The target is an SCP2 domain-containing protein from an Alphaproteobacteria bacterium.

Target sequence: MSDANTPNSLLAAAQKTFTEPFGGAITLLVEGGSDKAIRIDGRKTPPVVSAANAGGKADCIWRAAPDILLRAISGERGFESVYVSGQLSICGDMSVVARLNLKQAK

Starting antibody Fv, numbered sequentially along each chain: VH: EVQLVQSGAEVKKPGESLKISCKGSGYRFTWYFLGWVRQMPGKGLEWMGIINPFSDNTRYSPSFQGQVTISADKSISTAYLQWSSLKASDTAMYYCAREHNTFGTLAFWGQGTLVTVSS VL: DIVMTQSPDSLAVSLGERATINCKSSQSLYFDKFGILLLAWYQQKPGQPPKLLIYWAKKRFSGVPDRFSGSGSGTDFTLTISSLQAEDVAVYYCQQGYESPATFGQGTKVEIK

Modelled complex:
Amino acid sequence: MSDANTPNSLLAAAQKTFTEPFGGAITLLVEGGSDKAIRIDGRKTPPVVSAANAGGKADCIWRAAPDILLRAISGERGFESVYVSGQLSICGDMSVVARLNLKQAK
Amino acid sequence: EVQLVQSGAEVKKPGESLKISCKGSGYRFTWYFLGWVRQMPGKGLEWMGIINPFSDNTRYSPSFQGQVTISADKSISTAYLQWSSLKASDTAMYYCAREHNTFGTLAFWGQGTLVTVSS
Amino acid sequence: DIVMTQSPDSLAVSLGERATINCKSSQSLYFDKFGILLLAWYQQKPGQPPKLLIYWAKKRFSGVPDRFSGSGSGTDFTLTISSLQAEDVAVYYCQQGYESPATFGQGTKVEIK
Repeated sequence: MSDANTPNSLLAAAQKTFTEPFGGAITLLVEGGSDKAIRIDGRKTPPVVSAANAGGKADCIWRAAPDILLRAISGERGFESVYVSGQLSICGDMSVVARLNLKQAK
Repeated sequence: EVQLVQSGAEVKKPGESLKISCKGSGYRFTWYFLGWVRQMPGKGLEWMGIINPFSDNTRYSPSFQGQVTISADKSISTAYLQWSSLKASDTAMYYCAREHNTFGTLAFWGQGTLVTVSS
Repeated sequence: DIVMTQSPDSLAVSLGERATINCKSSQSLYFDKFGILLLAWYQQKPGQPPKLLIYWAKKRFSGVPDRFSGSGSGTDFTLTISSLQAEDVAVYYCQQGYESPATFGQGTKVEIK
């Protein structure tokens, strides 16, 4: 099931958090949602964030419930915590994650 | 339950083409990367490559780059491993496997497809 | 590519005794952003596909008996079967998930003495 308000919240959060290039692309998938996704292209300066069906290439997929995704990408220190606890799933190229330099929201 | 069901065993001659399949069920097919692993007779496991079925991008082990093609048809939740021209050295068991929540960790495996290439 | 080296190549252990398998990687598997080790262990019984036992070096996958445990740091890893059972006869593989291409150790065959 998709929430009409979740993509806008995730898009805004992703734009705020992903401010530096990281040499790859990430697709965010909302658990229980539609096939809609948010793509973050970290090859660009600044990274390009789009809300689409994720037709572009992505090096890894991040999946979680809407509130967990928002927590992970809102610049909170909880990013590591939600992943290690299993609330956030990451598949694919972990070197993309290693290169991330997330700017915390102020 | 997550299940990966592979196509049946194949007996081929050198130079022939082949496309084997892996059908996923019990999960959203496009949400997880799916990989292929080769096991030559009496040998260990070799990671061949993976596909992101959401975007169709692939990554191959250097040993297999240009030797095989990994693809998927998400409309039928099926991944493929394909050779344009088989060699006798391609004789092996081939597994598909789905990633868990960590990179390169293969939690769910198909039953395997035995490919025999002999002249 | 990260080279994964297992020892021993084969191991014979009496029922109910401890089996210890070692795995060494050619570089560190520590993923410091999450504080985890990107090392997995698989079991492959004769005629069967591999099954995931351990991920993150130490965490048991769902349904894996607690006699299986993993340990290690950096480049040196151990799989321990605390009390070997008949159904544990298999080949065991370590695998790094730190970088592409993922790579497996050569395998360790465990048999009953």

All structures and binding outcomes described here come from computation, and none has been measured.

Round 1 introduces heavy-chain W31S + S55A + F103P, and the modelled interface improves. Trp31 lies against target Leu29, Glu31 and Arg63, whereas serine only brushes that area. Ala55 stays against target Lys57 but gives up a hydrogen bond to the Ala58 backbone. In CDR-H3, Pro103 keeps phenylalanine's contacts with target Gly92 and Met94 and trades Asp93 for Ile90 and Cys91. Smaller side chains may let the loops settle closer, though no single substitution can take the credit. All three are carried forward.

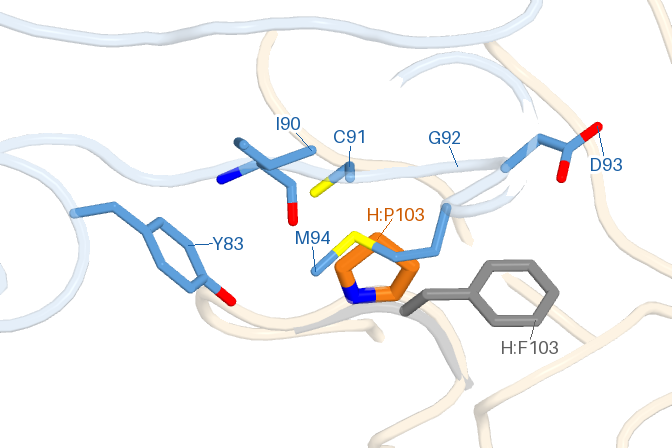
Heavy-chain F103P, with the old side chain gray, the new one orange, and target residues including Ile90, Cys91, Gly92 and Met94 blue. Throughout, dashed lines are the polar contacts of just the one model drawn; the text goes by what most predictions agree on, which may be fewer bonds.

Round 2 tries heavy-chain Y32K, which is disfavored by the calculation. This CDR-H1 tyrosine hydrogen-bonds to target Arg63 and rests against both it and Cys91. Lysine keeps Cys91 and bonds to target Ser89 but loses Arg63, which now also has heavy-chain Arg28 close by. Adding positive charge near an arginine while removing a ring probably explains the cost.

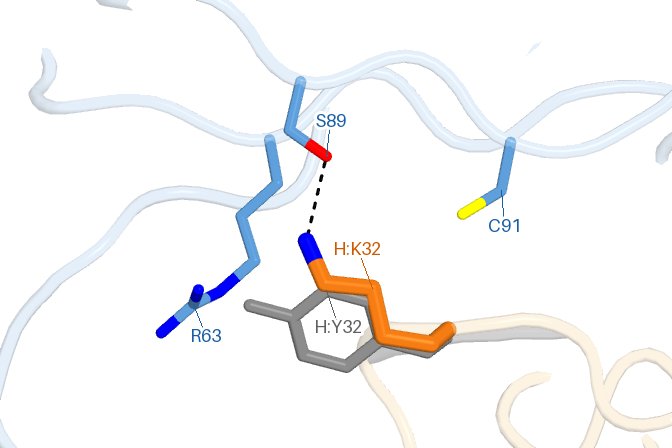
Heavy-chain Y32K beside target Arg63, Ser89 and Cys91.

With light-chain F31H in round 3, the design is much less likely to bind, by the model. In CDR-L1, Phe31 covers target Met94, Val97 and Ala98. Histidine keeps these contacts and even adds hydrogen bonds to the target backbone, but heavy-chain Asn101 and Thr102 lose their bonds to target Tyr83, and Asn101 its bond to Ile90. A polar ring is costly to strip of water and may suit this hydrophobic patch poorly.

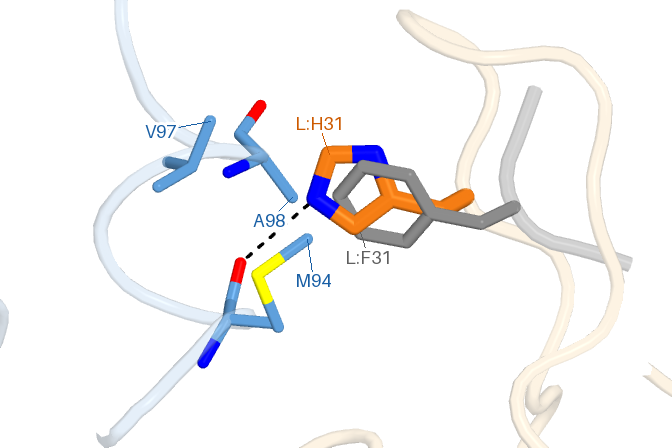
Light-chain F31H with target Met94, Val97 and Ala98.

In round 4, heavy-chain R28T leaves predicted affinity about the same. Arg28 forms a salt bridge with target Asp35 and hydrogen-bonds to the backbone of Val30, Gly33 and Ser34, while threonine makes no lasting contact. These polar interactions apparently add little, perhaps because water serves the target loop equally well. The best design so far keeps arginine.

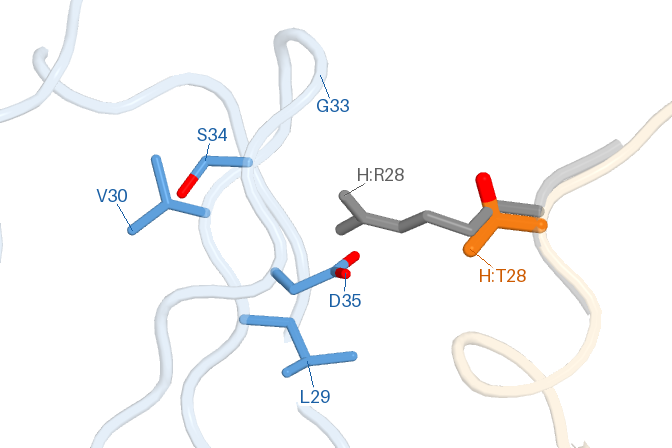
Heavy-chain R28T near target Val30, Gly33, Ser34 and Asp35.

Round 5 pairs heavy-chain N57T + light-chain F31Y, and the modelled interface deteriorates sharply. Like asparagine, Thr57 touches target Lys57 and bonds to the Ala58 backbone. Tyr31 adds hydrogen bonds to the backbone of target Met94 and Ala98 but loses phenylalanine's packing against Val97. The substitutions cannot be separated, yet the resemblance to round 3 suggests that added polarity at light-chain position 31 is unhelpful even when it finds partners.

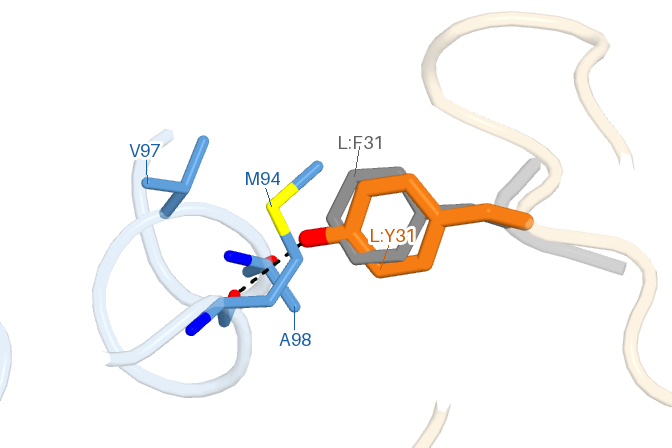
Light-chain F31Y beside target Met94, Val97 and Ala98.

The round 6 combination, heavy-chain R28K + F33H + light-chain F31L, is expected to reduce affinity. Lys28 retains the salt bridge to target Asp35 without arginine's backbone bonds, and Leu31 reaches the same target residues as phenylalanine. Heavy-chain Phe33 spans target Asp59, Cys60, Ile61, Cys91 and Gly92, but histidine lets go of Asp59 and Cys60. Reduced nonpolar coverage is a plausible cause, and either chain could contribute.

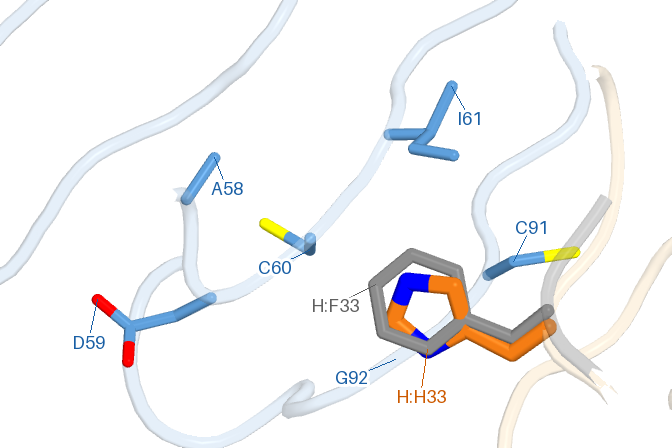
Heavy-chain F33H with target Asp59, Cys60, Ile61, Cys91 and Gly92.

Round 7 makes heavy-chain P103G, which is predicted to stabilize the complex. Proline's packing against target Ile90, Cys91, Gly92 and Met94 gives way to a main-chain hydrogen bond with the Ile90 backbone. Heavy-chain Thr102 now bonds to target Tyr83 through its backbone instead of its side chain, and both it and light-chain Ile36 lean on that tyrosine. Glycine has flexibility and an amide hydrogen that proline lacks, which probably help CDR-H3 pair with the target strand. Gly103 joins the best design so far.

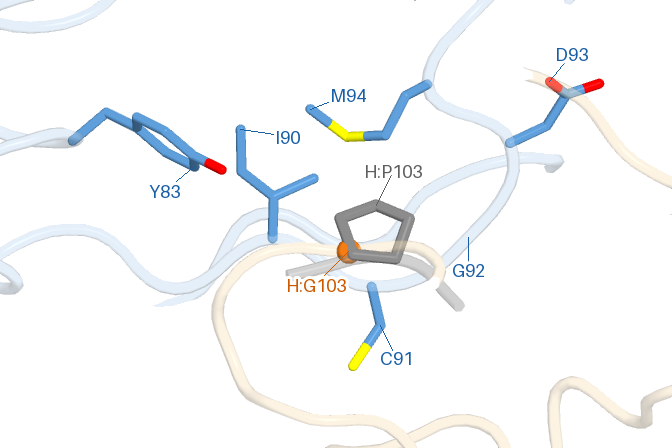
Heavy-chain P103G alongside target Tyr83 and Ile90 through Met94.

Heavy-chain N52W + R59K + light-chain W56Y, in round 8, is disfavored by the calculation. Trp52 exchanges asparagine's hydrogen bond to the target Ala58 backbone for packing against Thr27 and Ala58, while heavy-chain Phe54 loses target Thr27 and Leu29. Lys59 preserves the salt bridge to target Asp93. Tyr56 holds target Tyr83 but, unlike tryptophan, misses Val84. Crowding in CDR-H2, the smaller CDR-L2 ring, or both may be responsible.

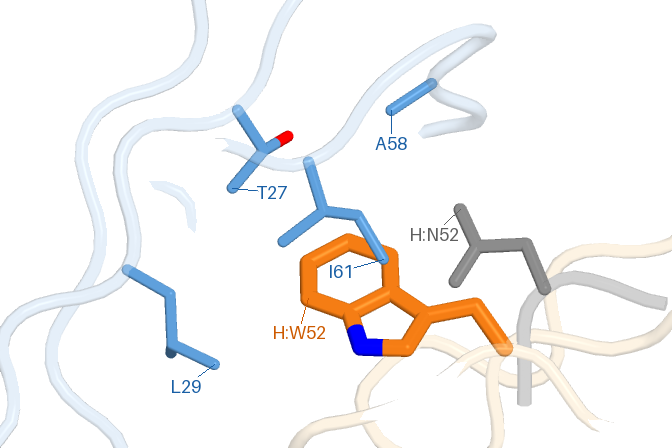
Heavy-chain N52W among target Thr27, Leu29, Ala58 and Ile61.

Round 9 brings heavy-chain Y32Q + T102Y + light-chain S100R and is expected to reduce affinity greatly. Gln32 only grazes target Arg63 and Cys91, losing tyrosine's packing and hydrogen bond. Tyr102 reaches target Gly86 but drops the backbone bond to Tyr83. Arg100 lies against target Gly92 and Asp93 without serine's backbone bond to Asp93. Each site thus surrenders a hydrogen bond, and the added bulk apparently does not compensate.

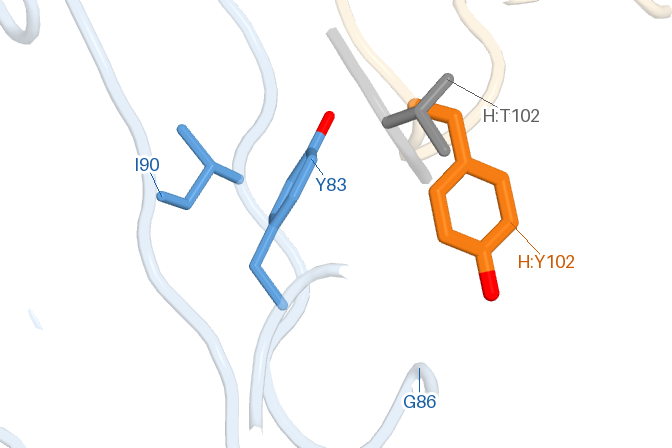
Heavy-chain T102Y with target Tyr83, Gly86 and Ile90.

Round 10 tests heavy-chain T102R alone, and the modelled interface deteriorates. Arginine keeps the backbone bond to target Tyr83 and adds bonds to the main chain of Val84 and Ser85. However, Tyr83 loses its packing with the threonine and light-chain Ile36, along with its hydrogen bond to light-chain Trp56. A snug enclosure of this target ring seems to be worth more than extra polar contacts nearby.

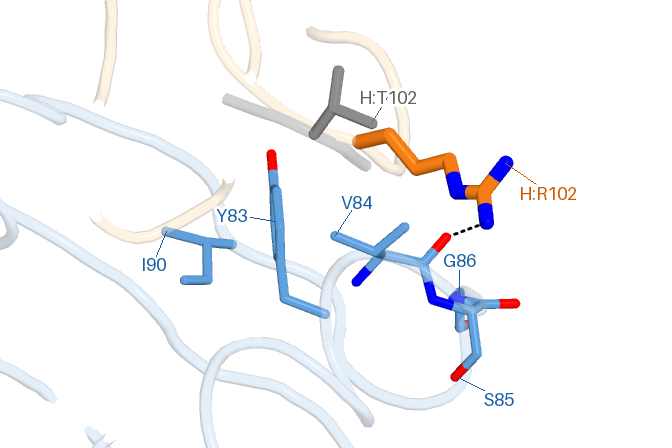
Heavy-chain T102R near target Tyr83, Val84 and Ser85.

In round 11, heavy-chain N57E + light-chain F31R is predicted to destabilize the complex. Glu57 maintains asparagine's contacts with target Lys57 and Ala58 but brings a negative charge close to Asp59. Arg31 abandons target Met94 and Val97 and scarcely reaches Ala98. Charge repulsion and an uncovered hydrophobic patch are both reasonable explanations.

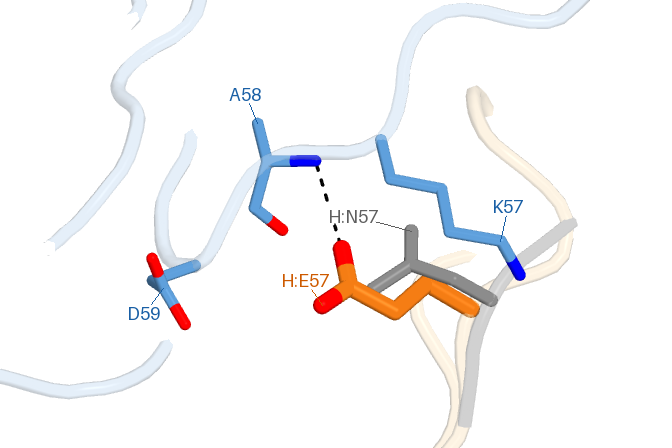
Heavy-chain N57E beside target Lys57, Ala58 and Asp59.

After heavy-chain S31D + light-chain S100Y in round 12, the design is more likely to bind, by the model. Where Ser31 simply touches target Arg63, aspartate adds a salt bridge. In CDR-L3, Tyr100 replaces serine's backbone bond to target Asp93 with a bond to the Gly92 backbone and lies against both residues. Light-chain Tyr98 also gains contact with target Ala98, while heavy-chain Arg28 loses its bridge to target Asp35. Complementary charge and broader packing may each help, and both substitutions are carried forward.

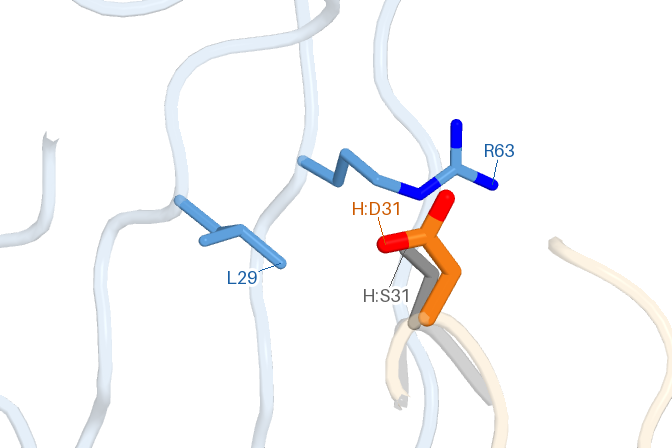
Heavy-chain S31D with target Leu29 and Arg63.

Round 13 applies heavy-chain F33L + light-chain Y100E, a pair strongly disfavored by the calculation. Leu33, like histidine earlier, fails to reach target Asp59 and Cys60. Glu100 loses tyrosine's hold on target Gly92 and sets a negative charge beside Asp93, whose salt bridge to heavy-chain Arg59 disappears. An acid that is plausible near target Arg63 is probably a liability here, although the missing rings may matter too.

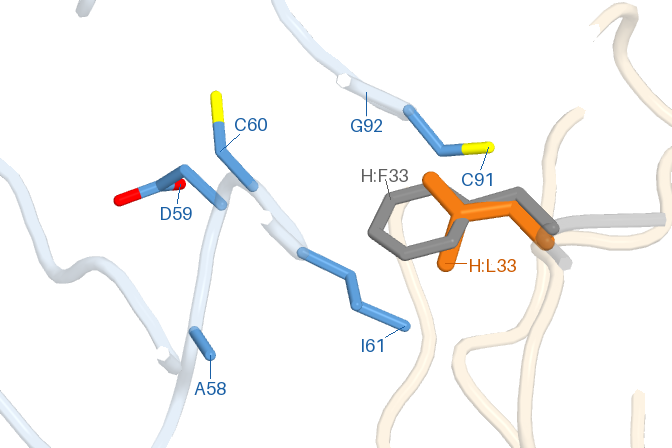
Heavy-chain F33L among target Asp59, Cys60, Ile61, Cys91 and Gly92.

With light-chain F34M + G97A in round 14, the calculation shows no clear preference. Phe34 nestles among target Phe79, Glu80, Tyr83, Ile90, Met94 and Val97. Methionine loses Ile90, Met94 and Val97 but gains Val84, and light-chain Phe31 picks up target Phe79. Ala97, like glycine, only skims target Met94. A flexible hydrophobic side chain seems tolerable at light-chain position 34, but the best design so far stays unchanged.

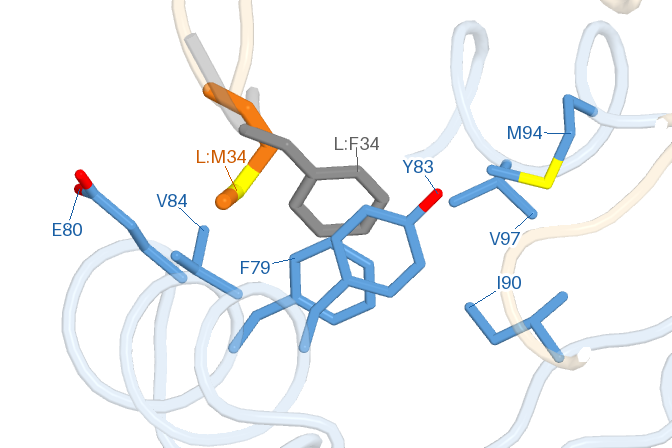
Light-chain F34M with target Phe79, Glu80, Tyr83, Val84, Ile90, Met94 and Val97.

Round 15 combines heavy-chain F54A + light-chain L38H and is expected to reduce affinity. Phe54 covers target Thr27, Leu29, Ala37 and Ile61, whereas alanine makes only glancing contact with target Ala54 and Gly55. Heavy-chain Phe33 and Asn52 lose contacts as well. His38 touches target Met94 as leucine does, but with a more polar surface. Removing the CDR-H2 ring may loosen its neighbours, though the histidine could share the blame.

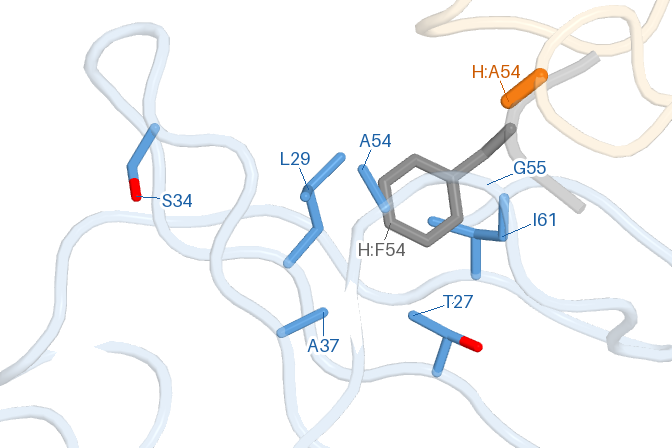
Heavy-chain F54A near target Thr27, Leu29, Ala37, Ala54, Gly55 and Ile61.

In round 16, heavy-chain F33Q + light-chain F31V + K33R is predicted to destabilize the complex severely. Gln33 retains only faint contact with target Ile61, Cys91 and Gly92. Val31 reaches target Ala98 but neither Met94 nor Val97. Light-chain Arg33 forms a salt bridge with target Glu80, leaving lysine's position against Val97, Ala98 and Leu100. The new charge pair apparently cannot make up for packing lost on both chains.

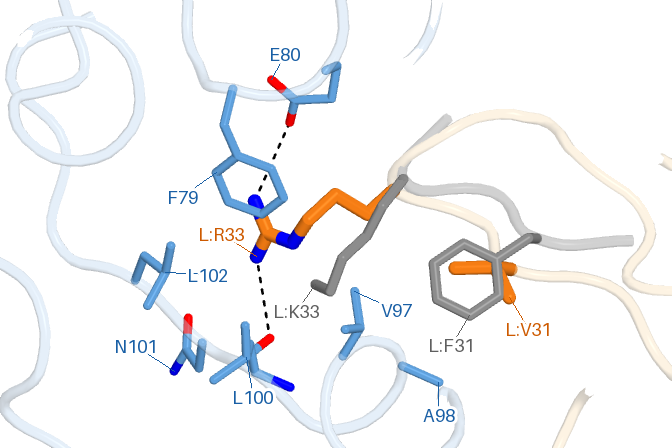
Light-chain F31V + K33R with target Phe79, Glu80, Val97, Ala98 and Leu100.

The best design overall is the one from round 12, which is far more likely to bind than the starting antibody, by the model, and has a confidently predicted interface. Relative to the start, it carries heavy-chain W31D + S55A + F103G + light-chain S100Y.

Final sequence: VH: EVQLVQSGAEVKKPGESLKISCKGSGYRFTDYFLGWVRQMPGKGLEWMGIINPFADNTRYSPSFQGQVTISADKSISTAYLQWSSLKASDTAMYYCAREHNTGGTLAFWGQGTLVTVSS VL: DIVMTQSPDSLAVSLGERATINCKSSQSLYFDKFGILLLAWYQQKPGQPPKLLIYWAKKRFSGVPDRFSGSGSGTDFTLTISSLQAEDVAVYYCQQGYEYPATFGQGTKVEIK

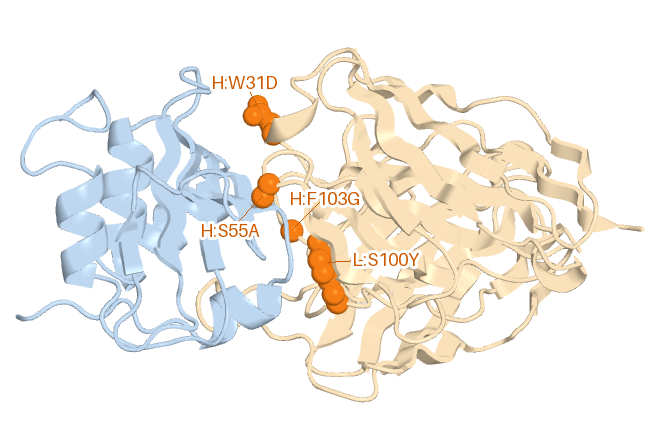
The whole final complex, with the target pale blue, the binder pale orange and side chains that differ from the start as orange spheres.

Against this target, the predictions favor aromatic cover over the nonpolar surfaces. Light-chain Phe31 sits on target Met94, Val97 and Ala98, while heavy-chain Phe33 and Phe54 cover the strands around target Ile61. Every design replacing one of these rings fares worse, though only light-chain position 31 is tested alone. Light-chain position 34 appears to accept methionine as well as phenylalanine, and heavy-chain Arg28 seems dispensable.

In CDR-H3, the calculation prefers small residues: glycine at heavy-chain position 103 to pair with the target Ile90 backbone, and threonine at 102 to enclose target Tyr83 together with light-chain Trp56. The favored design also meets target Arg63 with heavy-chain Asp31 and Tyr32, and target Asp93 with heavy-chain Arg59 and light-chain Tyr100.

The predictions argue against lysine near target Arg63, acids near target Asp59 or Asp93, bulk at heavy-chain positions 52 and 102, and giving up hydrophobic packing merely to gain a hydrogen bond or salt bridge.